# Shaping a minibinder against glucose 1-dehydrogenase

Target, glucose 1-dehydrogenase from Actinomycetes: MGGRLQGKTALVTGSTSNIGRAIATAFAAEGAHVVVSGRNGERGRAVVAEIRAAHGRADFVEADLDGTAAASDRLAEEASRVLGGRIDILVNNAGIFPGSTTTDTDEETFDRVYAVNVKAPYFLTAAVAPAMVRAGGGAIINLGSWVARLGIPVGTLYSSTKGAVETLTRAWAAEFGPRGVRVNAISPGVIVPPVDEGAAHPAEIMMKGTPAGGIGTPDAIAHAAVWLASDEAAFVHGTVVDVDGGRVGAAVIAA

Starting design, a 64-residue minibinder: MDPDVMFHMFFFTISLGLLKANPGTSEEKIKEVARKFMKLAEKQFGSGYLDDMQEILDKILAMQ

Folding the sequences together gives this model.
Amino acid sequence: MGGRLQGKTALVTGSTSNIGRAIATAFAAEGAHVVVSGRNGERGRAVVAEIRAAHGRADFVEADLDGTAAASDRLAEEASRVLGGRIDILVNNAGIFPGSTTTDTDEETFDRVYAVNVKAPYFLTAAVAPAMVRAGGGAIINLGSWVARLGIPVGTLYSSTKGAVETLTRAWAAEFGPRGVRVNAISPGVIVPPVDEGAAHPAEIMMKGTPAGGIGTPDAIAHAAVWLASDEAAFVHGTVVDVDGGRVGAAVIAA
Amino acid sequence: MDPDVMFHMFFFTISLGLLKANPGTSEEKIKEVARKFMKLAEKQFGSGYLDDMQEILDKILAMQ
Repeated sequence: MGGRLQGKTALVTGSTSNIGRAIATAFAAEGAHVVVSGRNGERGRAVVAEIRAAHGRADFVEADLDGTAAASDRLAEEASRVLGGRIDILVNNAGIFPGSTTTDTDEETFDRVYAVNVKAPYFLTAAVAPAMVRAGGGAIINLGSWVARLGIPVGTLYSSTKGAVETLTRAWAAEFGPRGVRVNAISPGVIVPPVDEGAAHPAEIMMKGTPAGGIGTPDAIAHAAVWLASDEAAFVHGTVVDVDGGRVGAAVIAA
Repeated sequence: MDPDVMFHMFFFTISLGLLKANPGTSEEKIKEVARKFMKLAEKQFGSGYLDDMQEILDKILAMQ
């Protein structure tokens, strides 16, 4: 029985699959009207159908968040219209994560990753937050990553964008918090959607020696997102919540 | 690129990079983990990404 987000409206970016899909589904199960958003209309409509089959409220808004202010403005406007003129909750989840090393990164890739992972949520927040302020409240949840805080020897470009997002979380909490808008982040660990196979996922190697000892699922992130979006988190501002099985917080002794 | 493929390739790269950075990890262990990722990718997405994954593996093994 849902109800923790009853009557709330939410926009979840990058919600046609994986973590974003799990967040959108969990929000709807708790009583929110959710806009599912992404580039893939077929996947997006499937998520909406799944939510509606479970008696939730959802709509799909196609968007390619390419880092331009115009693309973010269009999504904010269309999502607001679909949600009856109000976005109570924004989840900045859309992102790309090409594998690269520092010396293999060309300028086009650099600019594209920053456009999607930093500029797009920046301008989407700029488009959505003022109306939240005028309405007297709102909640913004950003997606970080454990790689923003633990140095890993690959994927440096992606890691830097998640560091930027974690910094923006704190800065936006200071900027908008006094006006009734809470801004927080979830920092996922090694999260893999469930597979039908019985064998362990090879990404589990990244969790060896950690408290949890294994990978998480998108639902683990979705549970934290529901909490942060709800009035239960009214005193939570500017935090980055690790949902990572202890990946960041506990020392691991190399064998 | 399909987001699910991009996610799989990213975790493939990170896992191998971390293993390579650990002085105690044998080349055989790195290859073993790589094969597990490749097998899963083939089941989920078909064989079209296996050459790309092999190139990533070769680069990781060549890191100093």

The target site combines nonpolar residues such as F97, W146, V154 and M206, the polar S17, N18 and R43, and the stretches V190–P193 and H201–A203. All structures and changes in binding described here come from computation, and none has been checked by experiment. Each trial mutates the working design, the best binder so far, and is compared with it.

## Helix 1 and the target's loops

Problem: What does M6E do near the start of helix 1?

Solution: The prediction is essentially unchanged, so M6 stays. Like methionine, glutamate rests against the target's I96 and F97. It adds a hydrogen bond to the F97 backbone, without evident benefit.

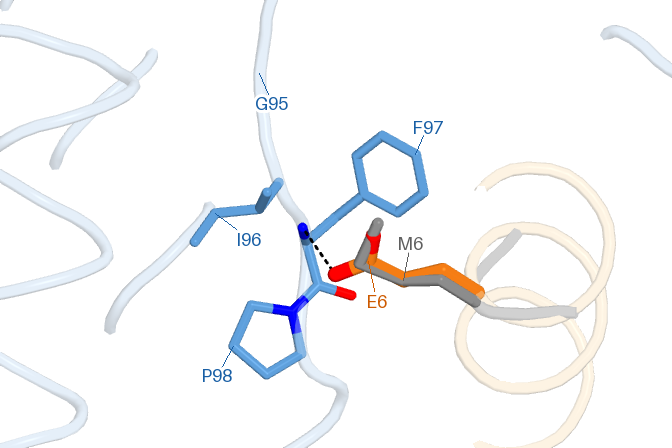
M6E beside target I96 and F97, with the old side chain gray, the new one orange and target residues blue. These views use one predicted model apiece and draw its polar contacts as dashes; a bond that most other predictions lack is treated as absent in the text.

Problem: How does the smaller side chain of F11V fare?

Solution: It ranks about level and is not kept. Valine still touches the target's V192 but loses V190 and M206. New contacts elsewhere, including binder S15 against M206, may compensate.

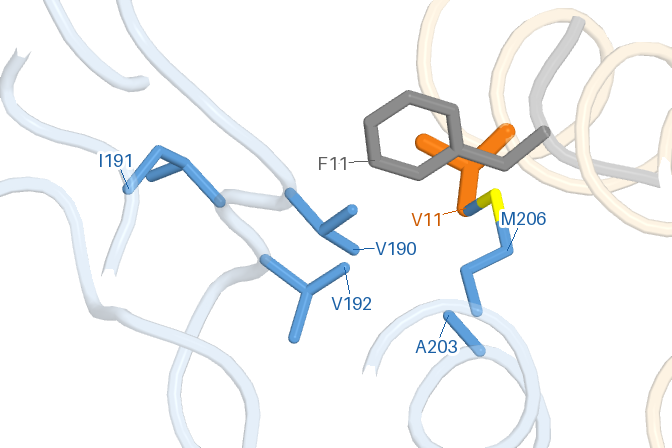
F11V with target V190, V192 and M206.

Problem: What follows from adding a hydroxyl with F7Y?

Solution: The mutation is expected to help and joins the working design. Tyrosine keeps the target's F97 and I191, trades V192 and P193 for N18, and hydrogen-bonds to the I191 backbone. A ring with a polar tip plausibly suits this partly polar spot.

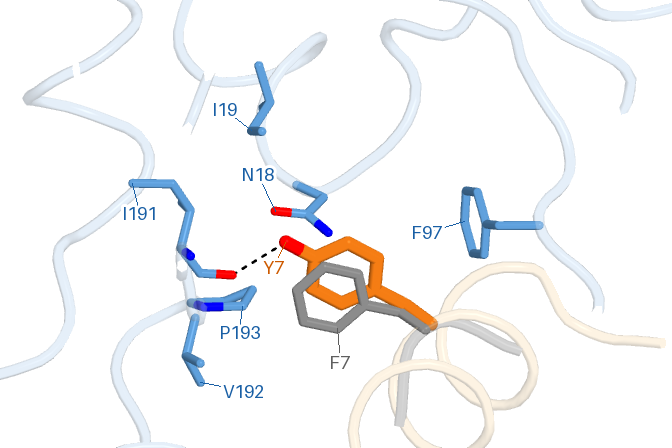
F7Y among target N18, F97, I191, V192 and P193.

## Helix 2 and positions across the interface

Problem: What happens with L40P in helix 2?

Solution: It ranks far lower and is dropped. Leucine lies against the target's H201 and P202, whereas proline holds no lasting contact. Binder Y7 also loses its bond to I191. Proline lacks the backbone NH that helices rely on, so distortion may spread the damage.

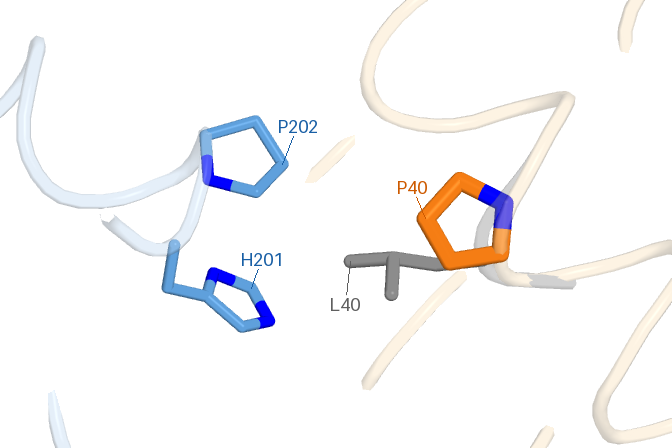
L40P opposite target H201 and P202.

Problem: How does D2E+Q44G+K59N compare?

Solution: The set comes out behind in the prediction and is discarded. Binder E2 preserves the salt bridge to target R43 and adds a hydrogen bond to N40. The other mutations remove only glancing contacts with target V195 and D104. These changes hardly explain the loss, though glycine might weaken helix 2.

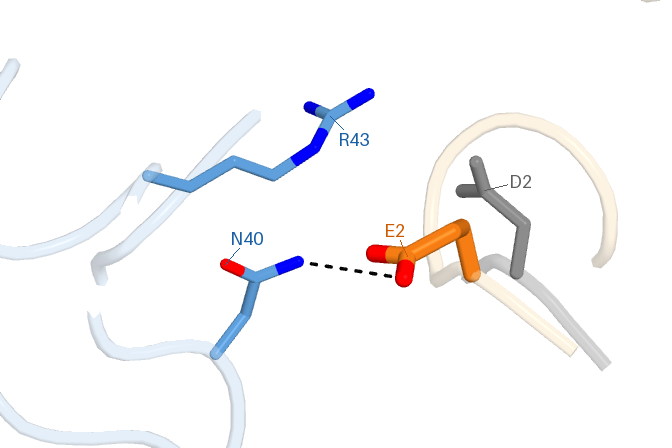
D2E near target N40 and R43.

Problem: What is the effect of Y7F+K36L+M63D?

Solution: Together they are expected to hurt, and none is kept. Binder F7 touches only the target's N18, losing F97 and I191, hydrogen bond included. L36 still meets target P202, while D63 gives up methionine's contact with V154. Losing the hydroxyl probably contributes, given the F7Y result.

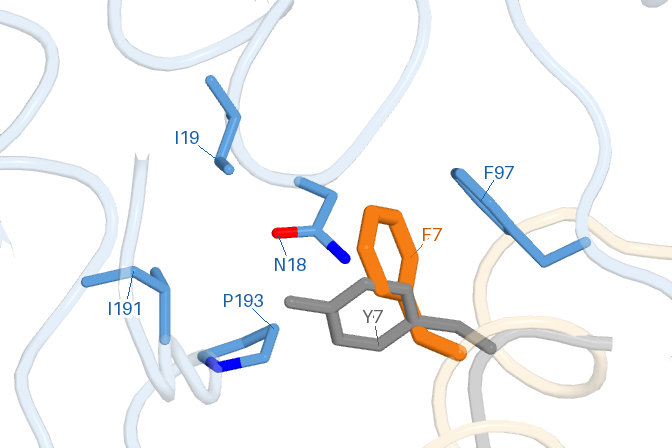
Y7F with target N18, F97 and I191.

Problem: What about a flexible side chain, F11M?

Solution: The prediction is a near tie, and F11 remains. Methionine retains the target's V190 but not V192 or M206. As with valine, the ring proves replaceable in the model.

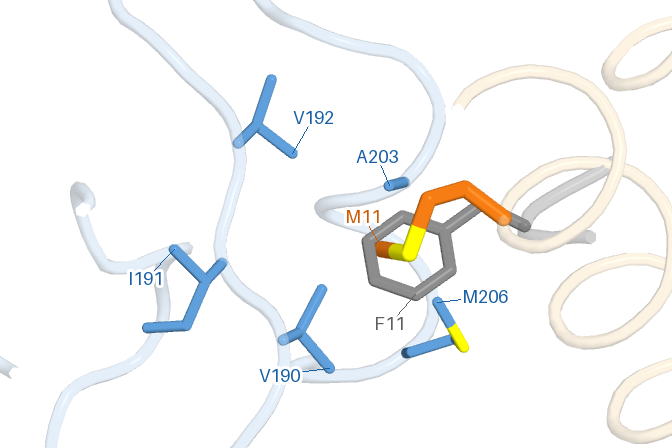
F11M beside target V190, V192 and M206.

Problem: What does F37L do in helix 2?

Solution: It falls far behind in the prediction and is rejected. Leucine reaches the target's P202 but not A203, and binder I14 loses target M206. The broad ring may both cover this patch and brace helix 1 in position.

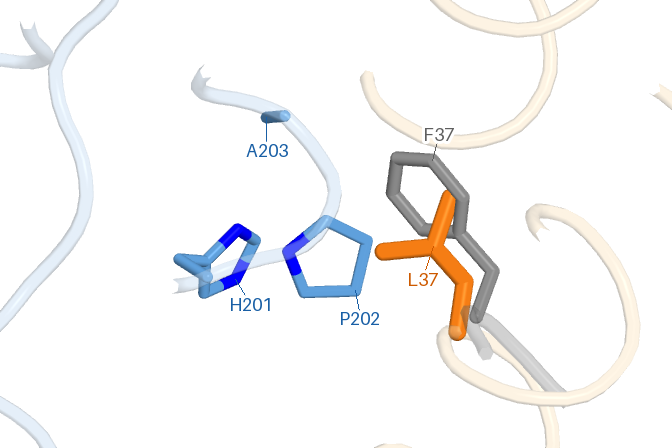
F37L against target P202 and A203.

Problem: Where does D2Q+Y7L+F10S land?

Solution: It ranks lower, so the working design stands. Neutral Q2 touches target R43 without a salt bridge. L7 exchanges tyrosine's contacts and hydrogen bond for target P193, and S10 keeps F97 but loses Y158. Any of these losses could matter.

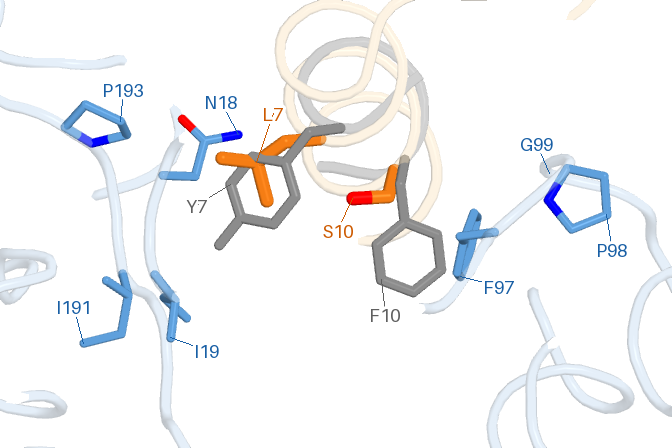
Y7L and F10S near target N18, F97, I191 and P193.

Problem: What comes of removing a charge with K36Q?

Solution: The predicted ranking barely moves, and K36 stays. Both side chains lean on the target's P202, suggesting that this contact does not need the charge.

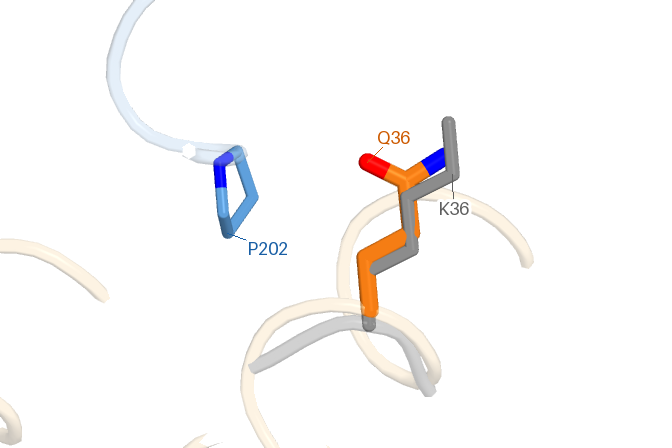
K36Q next to target P202.

## The middle of helix 1 and the neighboring helices

Problem: How does a small polar residue, F11N, perform?

Solution: It comes out ahead in the prediction and is carried forward. Asparagine leaves the target's V190 and V192, keeps M206, gains A203 and hydrogen-bonds to the I191 backbone. Binder Y7 gives up its own bond there, along with its I191 and F97 packing, while binder D2 and D4 gain hydrogen bonds at target S17 and N18. The short amide, able to pair with backbone as the earlier nonpolar residues cannot, may seat the helix better.

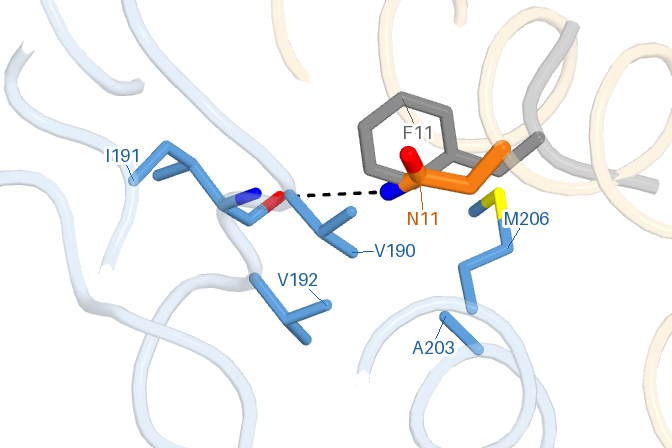
F11N with target V190, I191, V192, A203 and M206.

Problem: What does swapping isomers with I14L change?

Solution: This is expected to hurt, so I14 is retained. Leucine keeps the target's V147, I152 and M206 but misses W146 and V154. Binder D2 and D4 also lose their bonds to target S17. With size unchanged, the branching of isoleucine probably makes the better fit.

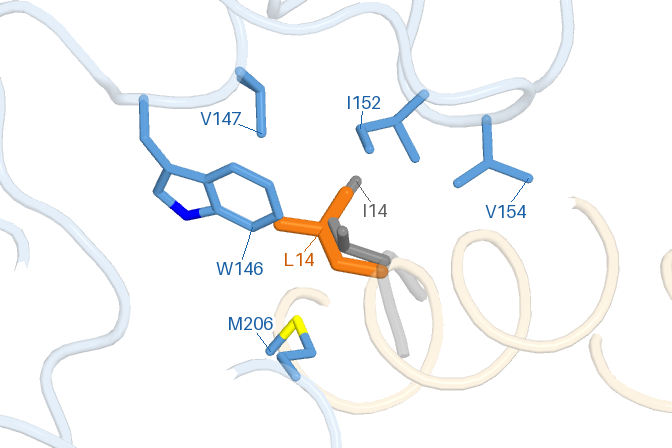
I14L among target W146, V147, I152, V154 and M206.

Problem: How does I56R in helix 3 turn out?

Solution: It ranks lower and is set aside. Isoleucine only grazes the target's G99, and arginine merely brushes P98 and G99, forming no salt bridge. Binder S15 loses target I205, but the contacts offer no clear cause.

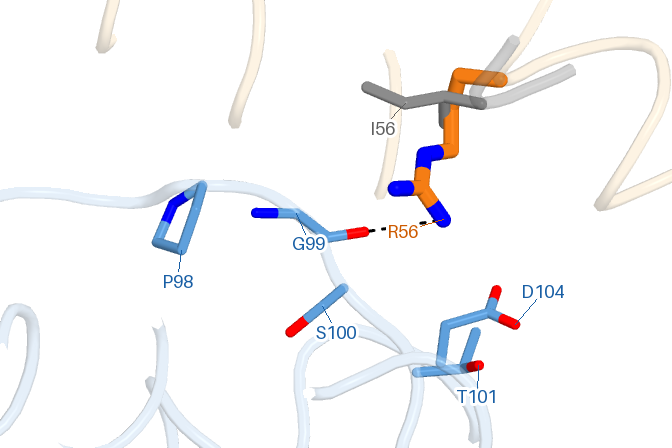
I56R near target P98, G99 and D104.

Problem: What results from F10I+L19M+V33S?

Solution: The combination ranks higher and becomes the working design. Binder I10 holds the target's F97 and Y158 but loses V147. M19 meets target I205 as leucine does, while S33 leaves I205 and skims P202. The contacts do not account for the gain, and no single mutation can be credited.

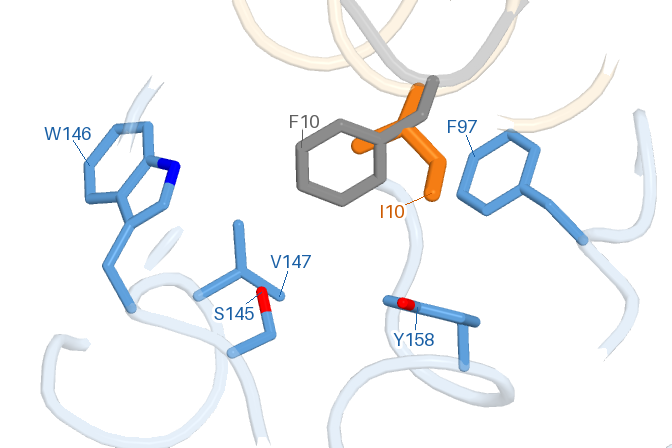
F10I beside target F97, V147 and Y158.

Problem: What does N11M+F37I+K59H produce?

Solution: It comes out far behind in the prediction and is discarded. The binder cannot be placed reliably, so its new contacts are unknown. The replaced residues supply the hydrogen bond to target I191, the packing on H201–A203 and a salt bridge to D104. Earlier trials cast suspicion on positions 11 and 37, without apportioning blame.

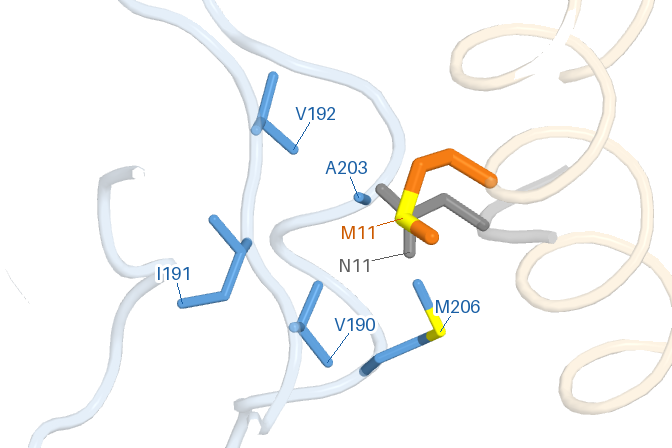
N11M with target I191, A203 and M206.

Problem: What happens with N11R alone?

Solution: It is expected to hurt greatly, and N11 stays. No dependable bound arrangement emerges. Arginine is probably too long and too highly charged for the space where asparagine meets the target's I191, A203 and M206.

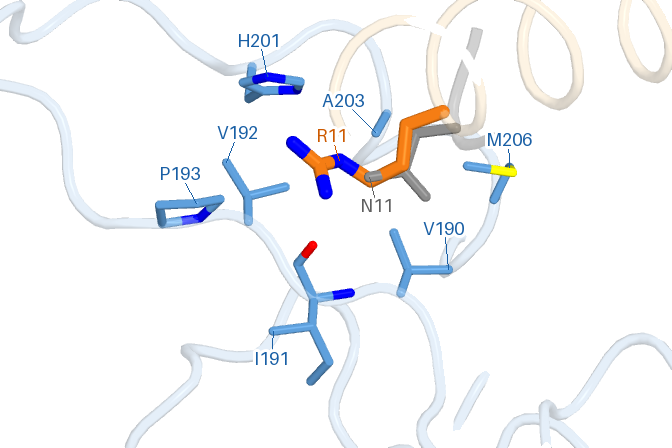
N11R near target I191, A203 and M206.

Problem: How does shortening a side chain with L40V compare?

Solution: It ranks about the same and is not adopted. Valine keeps the target's P202 and loses H201. Since the H201 contact seems dispensable, the earlier proline result may well reflect a disturbed helix.

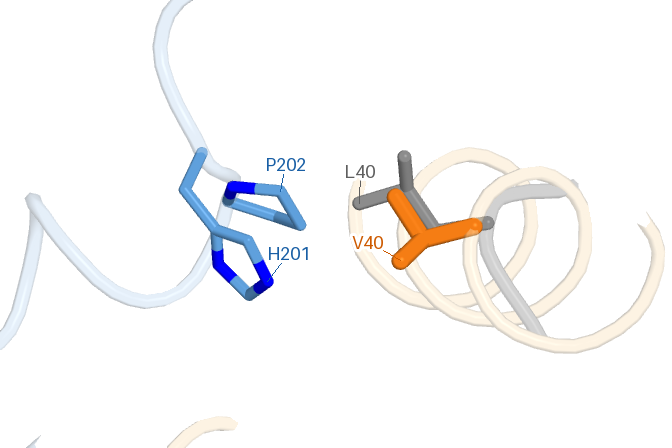
L40V opposite target H201 and P202.

## The whole interface

The best design overall carries F7Y+F10I+F11N+L19M+V33S. It ranks far higher than the start in the prediction, with a confidently modelled interface.

Final design: MDPDVMYHMINFTISLGLMKANPGTSEEKIKESARKFMKLAEKQFGSGYLDDMQEILDKILAMQ

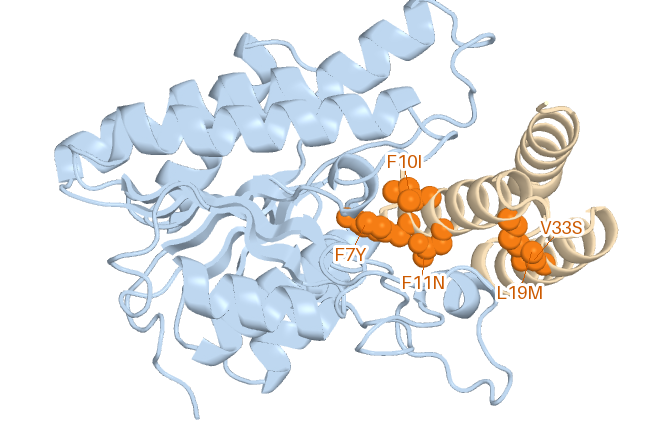
The final complex, with the target pale blue, the binder pale orange and side chains that differ from the start as orange spheres.

## What this target wants

The predictions favor a largely nonpolar helix 1 with well-placed polar groups. At binder position 11 they prefer a short amide that bonds to the target's I191 backbone. At 14 they prefer isoleucine, fitted among target W146, V147, I152, V154 and M206. Tyrosine is favored at 7, although its early hydrogen bond is gone in the final design, where it lies against target N18 and I19. Binder I10 covers target F97 and Y158, while D2 and D4 pair with R43, though none of these is tested alone.

On helix 2, the predictions favor the ring of F37 over the target's H201–A203. Binder positions 6, 36 and 40 accept glutamate, glutamine and valine respectively, with little predicted change. The substitutions to avoid, by these calculations, are above all proline at 40, leucine at 37 and arginine at 11, followed by leucine at 14 and arginine at 56.